Student: The target is a DUF7660 domain-containing protein from Actinomycetes: MNAYETGRSADISATDLDRVASHADVAHIVERMLHDLRAHPDAWENGTLERFLDALAASFDALPPLHANRGERMPDQPTWKLIAEVLVMATGYE

The starting nanobody is: QLQLVESGGGLVQAGGSMRLSCAASGSVFYYQMGWHRQAPGKQRELVAAILLSSTYYDDSVKGRFTISRDNTKNTVYLQMNSLKVEDTAVYYCARGNYRNGREKTYWGQGTQVTVSS

Predicted starting complex, target first:
């Protein structure tokens, strides 16, 4: 990536998301997202409430295709990790 | 705007191995990234896909092919082992966007893989 980071997702790594196991971990991820937004208010692709909510709906909608390709149904209940992943995904999902 | 560039294809003998790379100009973690292939006279078929922590493999390549990615390089890989002549095809990297039940797919230019007996 070049030196200009506009239109990115929140600055939360896949490694950080891999460690999420509880509702408290999700809250900490969201707090870090907020700090990232405050520090870099124009960096997120979806940095306004309207854009974020639109992308959040799309991010949840995007999950079933991979499971359907495997002949599986989506789980009835998400893991806390999946919830955190989708929240971060929505900050940059086009 | 999004660019996907495949590399790593070429000629290999049956039983051999090859790794394909797909360099993306944007994030690969948050999208369904896939490898598709198209043999002459056949329809393009999904070979492997990855989204977040989940992966998919077609039955014809399961156990022989491994999809992976490096999120810091925005690059997706396809490790192909125990190659067969039937694996000969143009391999395409793809990024899927899904909204309201609709799919929009961005395609790379493709890289030729030829497996000789």
């Amino acid at each position: 990536m070049n030196a200009y980071e506009t239109g990115r997702s929140a600055d939360i790594s896949a490694t950080d998301l891999d460690r999420v196991a509880s509702h408290a971990d999700v809250a900490h991820i969201v707090e870090r997202m907020l700090h990232d937004l405050r520090a870099h208010p124009d960096a997120w692709e979806n940095g306004t409430l309207e854009r974020f909510l639109d992308a959040l709906a799309a991010s949840f909608d995007a999950l079933p295709p991979l499971h359907a390709n495997r002949g599986e149904r989506m789980p009835d209940q998400p893991t806390w990790k999946l919830i955190a992943e989708v929240l971060v995904m929505a900050t940059g999902y086009e | 705007q999004l660019q996907l560039v495949e590399s790593g294809g070429g000629l290999v003998q049956a039983g051999g191995s090859m790794r394909l790379s797909c360099a993306a100009s944007g994030s690969v973690f948050y999208y369904q990234m896939g490898w598709h292939r198209q043999a002459p006279g056949k329809q393009r078929e999904l070979v492997a896909a990855i989204l977040l922590s989940s992966t998919y493999y077609d039955d014809s390549v399961k156990g022989r092919f491994t999809i992976s990615r490096d999120n810091t390089k925005n690059t997706v890989y396809l490790q192909m082992n125990s190659l067969k002549v039937e694996d000969t095809a143009v391999y395409y990297c793809a990024r899927g966007n899904y909204r309201n039940g609709r799919e929009k797919t961005y395609w790379g230019q493709g890289t030729q893989v030829t497996v000789s007996s």

Tutor: All the structures and binding changes here are computed by a model, not measured.

Student: The first round makes the swap R99T in CDR3, numbering sequentially along the chain. What happens?

Tutor: It scores far below the start. Arg99 forms a salt bridge with the target's Asp54, rests on its Ala58 and hydrogen-bonds to its Glu94 backbone. Short, neutral threonine probably cannot replace that, and the model cannot place the variant reliably. The start remains the working design.

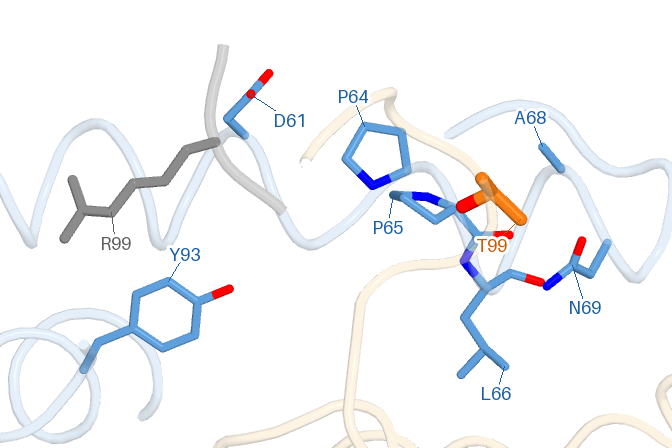
R99T laid onto the earlier pose, with the old side chain gray, the new one orange and target residues, including Asp61, Pro65 and Tyr93, blue. Throughout, dashed lines are the polar contacts of just the one model drawn; some don't hold up in repeat predictions, and the text doesn't count them.

Student: What about Q32Y in CDR1?

Tutor: The predicted effect is negative. Gln32 only grazes the target's Pro65, Leu66 and Asn69. A bulky ring may not fit there, but the variant's placement is too uncertain to tell.

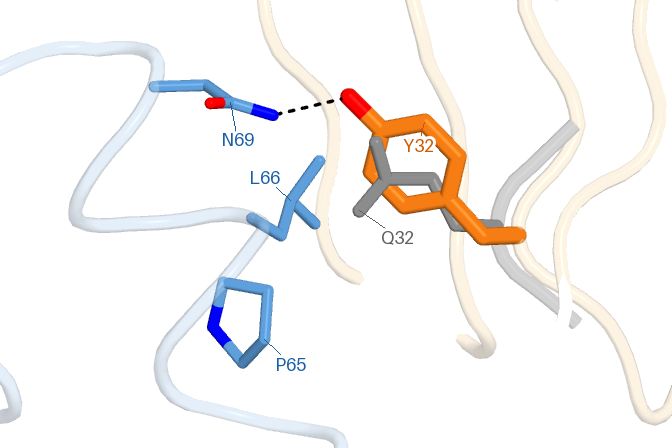
Q32Y beside target Pro65, Leu66 and Asn69.

Student: And R95Y with Y98V, both in CDR3?

Tutor: That design is far less likely to bind, by the model. Arg95 just brushes target Glu94, while Tyr98 lies against target Ala62 and Pro65 and hydrogen-bonds through its backbone to target Tyr93. No dependable complex emerges. Losing the ring may matter, but neither swap is isolated.

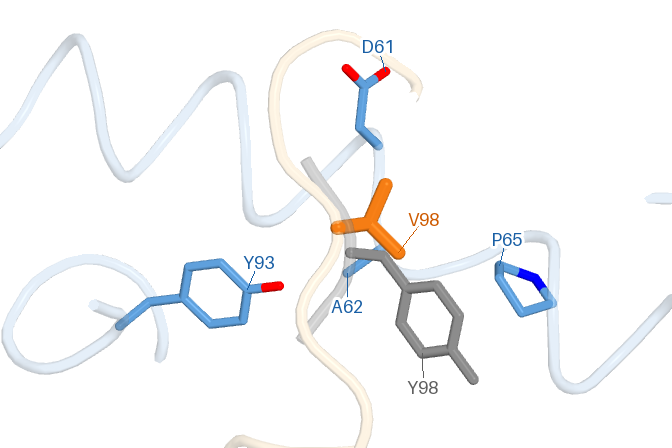
Y98V with target Asp61, Ala62, Pro65 and Tyr93.

Student: How about Y30L in CDR1 together with Y98L?

Tutor: The pair scores below the working design. Tyr30 sits against the target's Ser9, Val88 and Met89. Leucines keep both positions hydrophobic but lack the broad rings, and their contacts cannot be predicted with confidence.

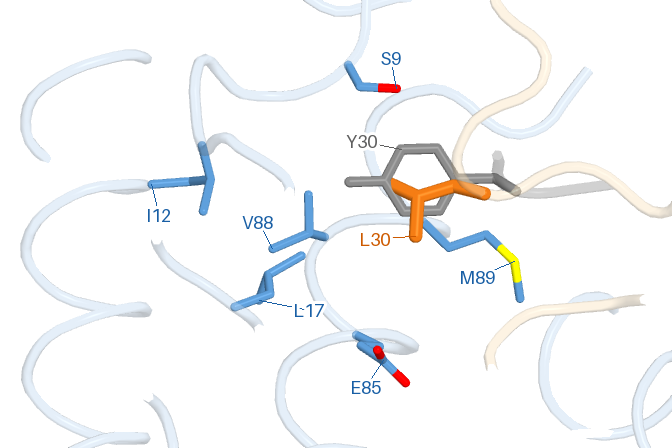
Y30L near target Ser9, Val88 and Met89.

Student: What does Y98P do alone?

Tutor: Its predicted effect is negative. Proline finds no lasting contact, and the binder shifts. Its Arg102 gains a salt bridge to target Asp61, but its Arg99 loses the one to target Asp54. Tyr98 probably helps position the loop as well as covering the target helix.

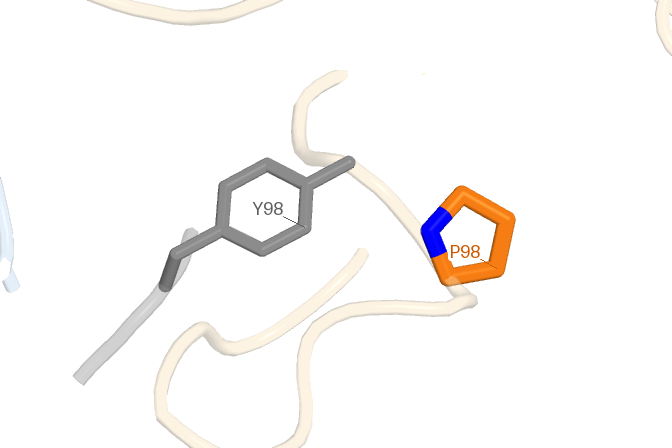
Y98P, with the old binder laid onto the new pose.

Student: And next door, N97R?

Tutor: It scores below the working design. Asn97 hardly reaches target Tyr93 and Glu94. Arginine hydrogen-bonds to that glutamate's backbone, but binder Gly101 loses its backbone bond to target Asp61. That trade alone does not clearly explain the drop.

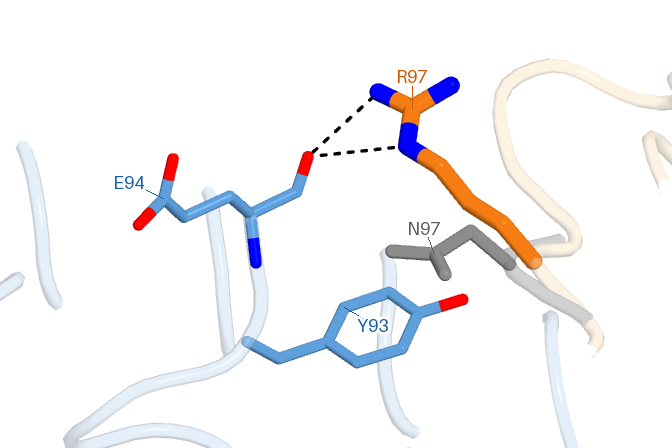
N97R beside target Tyr93 and Glu94.

Student: What about G96Y, also in CDR3?

Tutor: It is more likely to bind, by the model, and becomes the working design. Glycine has no steady partner, whereas tyrosine leans on target Asn69. The binder shifts, bringing its Gln32 and Ala49 against target Arg70, though its Gly101 lets go of target Asp61. The ring seems to fill vacant space and favor this new seating.

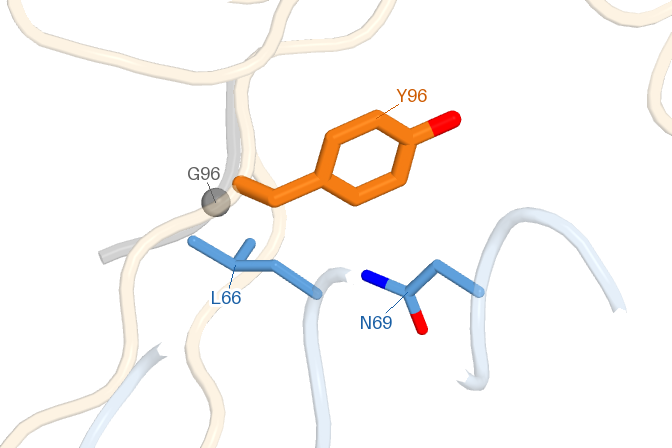
G96Y with target Leu66 and Asn69.

Student: Next, Q32W with S53E in CDR2?

Tutor: Together they score below the working design. Gln32 now hydrogen-bonds to the target's Arg70 and Leu66 backbone; tryptophan instead meets its Ala62 and Pro65 in a shifted pose. Ser53 hydrogen-bonds to target Glu85. Glutamate there gains a salt bridge to target Lys81 but sits near target Asp18 and Glu85, which probably repel it. Either swap could be responsible.

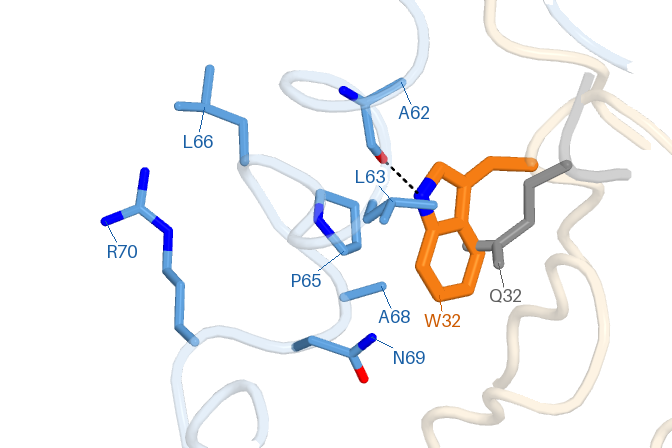
Q32W among target Ala62, Pro65, Leu66 and Arg70.

Student: And A49D with Y56E, both in CDR2?

Tutor: The prediction is about level, so neither is kept. Both positions still touch target Arg70, and Asp49 adds a salt bridge to it. However, binder Gln32 loses its hold on that arginine, and Glu56 lies near the target's acidic Glu72. Gains and costs may cancel.

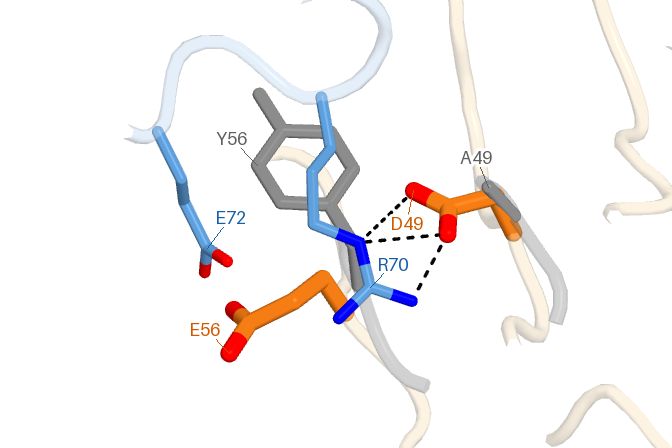
Y56E and A49D beside target Arg70 and Glu72.

Student: How do Y96L and N100D fare in CDR3?

Tutor: Their predicted effect is negative. Leucine gives up the ring's contact with target Asn69. Asn100 has no stable partner, and aspartate there puts negative charge near target Asp54. The binder also moves, pulling its Gln32 off target Leu66. Lost packing and repulsion are both plausible causes.

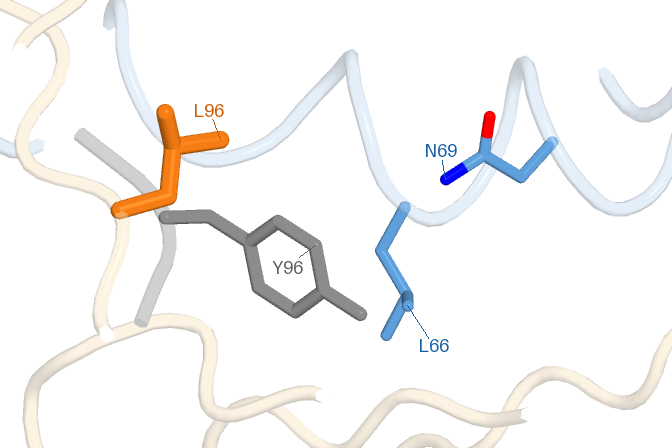
Y96L with target Leu66 and Asn69.

Student: What about N97H?

Tutor: It scores above the working design and is carried forward. Histidine settles against target Tyr93, which asparagine only skims. Given arginine's result, this spot seems to suit a compact ring more than a long, charged chain.

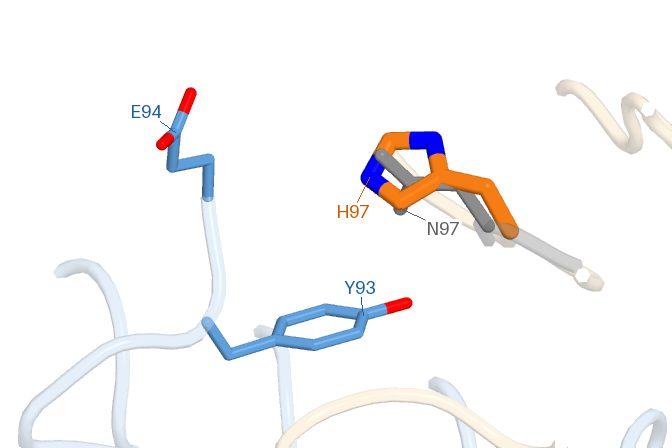
N97H beside target Tyr93 and Glu94.

Student: And E103Y, further along CDR3?

Tutor: Predicted binding is essentially unchanged, so the working design stays. Glutamate rests on target Pro65; tyrosine instead contacts and hydrogen-bonds to target Asn69. Binder Leu52 and Ser53 meanwhile leave target Leu17, perhaps offsetting the gain.

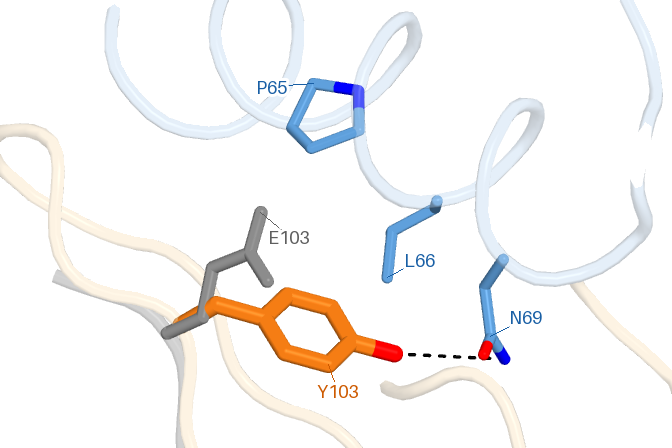
E103Y near target Pro65, Leu66 and Asn69.

Student: What if E103Y comes with Y30V?

Tutor: The predicted effect is positive, and both swaps join the working design. Valine keeps Tyr30's contacts with target Met89 and Gly92 but drops those with target Ser9 and Thr91. Tyr103 lies on target Pro65 and bonds to target Asn69, while binder Phe29 trades target Val88 for Ser13. Since E103Y alone is neutral, the benefit probably comes from the compact valine or from the combination.

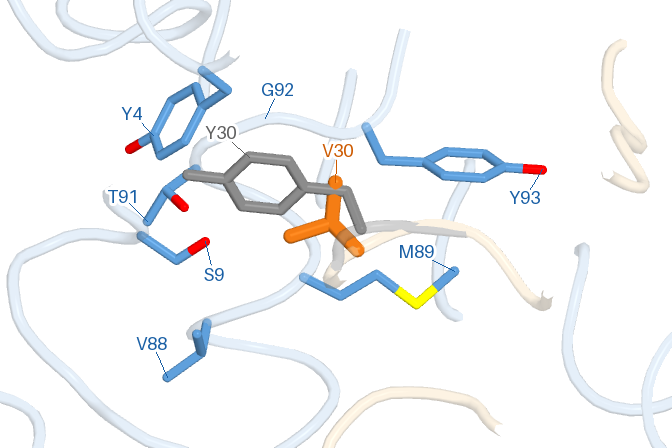
Y30V among target Ser9, Met89, Thr91 and Gly92.

Student: How about Q32E with H97N?

Tutor: By the model, that is less likely to bind. Glu32 gains a salt bridge to target Arg70 but lacks glutamine's bond to the target's Leu66 backbone. Asn97 gives up the packing on target Tyr93, and binder Ser53 and Ser54 lose hydrogen bonds to target Glu85. Undoing the histidine probably contributes, so Q32E's own effect is unclear.

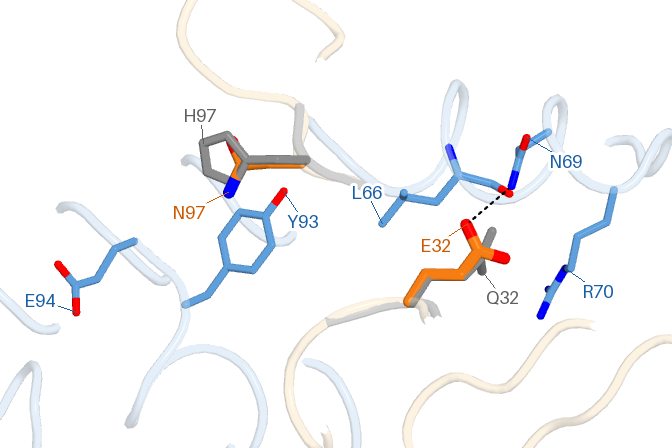
Q32E and H97N with target Leu66, Asn69, Arg70 and Tyr93.

Student: And V30L with Y96A?

Tutor: This round scores below the working design. Leucine touches target Val88 and Gly92, leaving Met89. Alanine scarcely reaches target Asn69, and binder Gln32 and Ala49 lose their packing against target Arg70. That fits a supporting role for Tyr96, though leucine may share the blame.

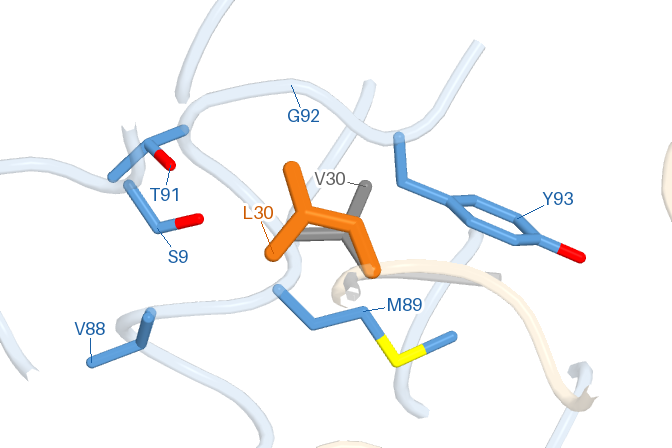
V30L near target Val88, Met89 and Gly92.

Student: What does R99K do?

Tutor: It scores about the same, and arginine stays. Lysine keeps the salt bridge to the target's Asp54, the contact with its Ala58 and the bond to its Glu94 backbone. Set beside threonine's result, this suggests that length and positive charge are what count.

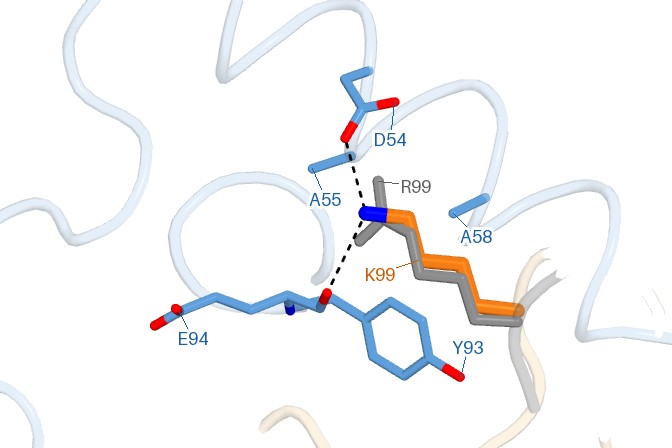
R99K with target Asp54, Ala58 and Glu94.

Student: Which design comes out best overall?

Tutor: The one carrying Y30V, G96Y, N97H and E103Y. It scores far above the start, with a confidently predicted interface: QLQLVESGGGLVQAGGSMRLSCAASGSVFVYQMGWHRQAPGKQRELVAAILLSSTYYDDSVKGRFTISRDNTKNTVYLQMNSLKVEDTAVYYCARYHYRNGRYKTYWGQGTQVTVSS

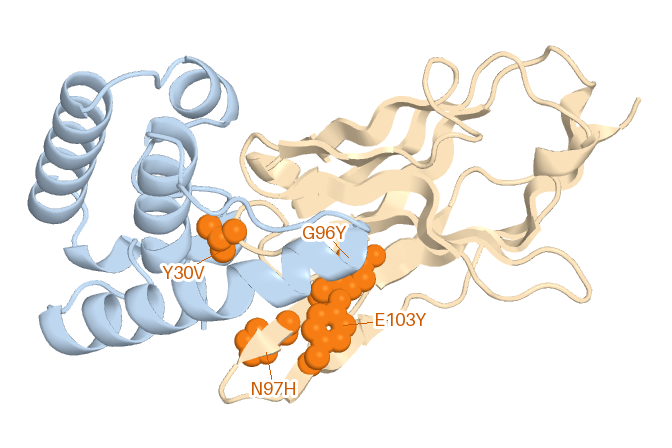
The final complex, with the target pale blue, the binder pale orange and side chains that differ from the start as orange spheres.

Student: So what does this target want from a binder?

Tutor: In CDR3, the predictions favor a long, positive side chain at 99 for target Asp54, and rings at 96, 97 and 98, facing target Asn69, Tyr93 and the Ala62 and Pro65 patch respectively. They favor valine at 30 against target Met89 and Gly92, at least alongside Tyr103. Neutral hydrogen-bonding residues appear to suit the charged spots, with binder Gln32 at target Arg70 and binder Ser53 and Ser54 at target Glu85.

They argue against bulky rings at 32, a short, neutral residue at 99 and removing the tyrosines at 96 or 98. They also suggest caution with acids near the target's Asp18, Asp54, Glu72 or Glu85, although that evidence comes from paired swaps. An added salt bridge does not guarantee better predicted binding when other contacts are lost along with it.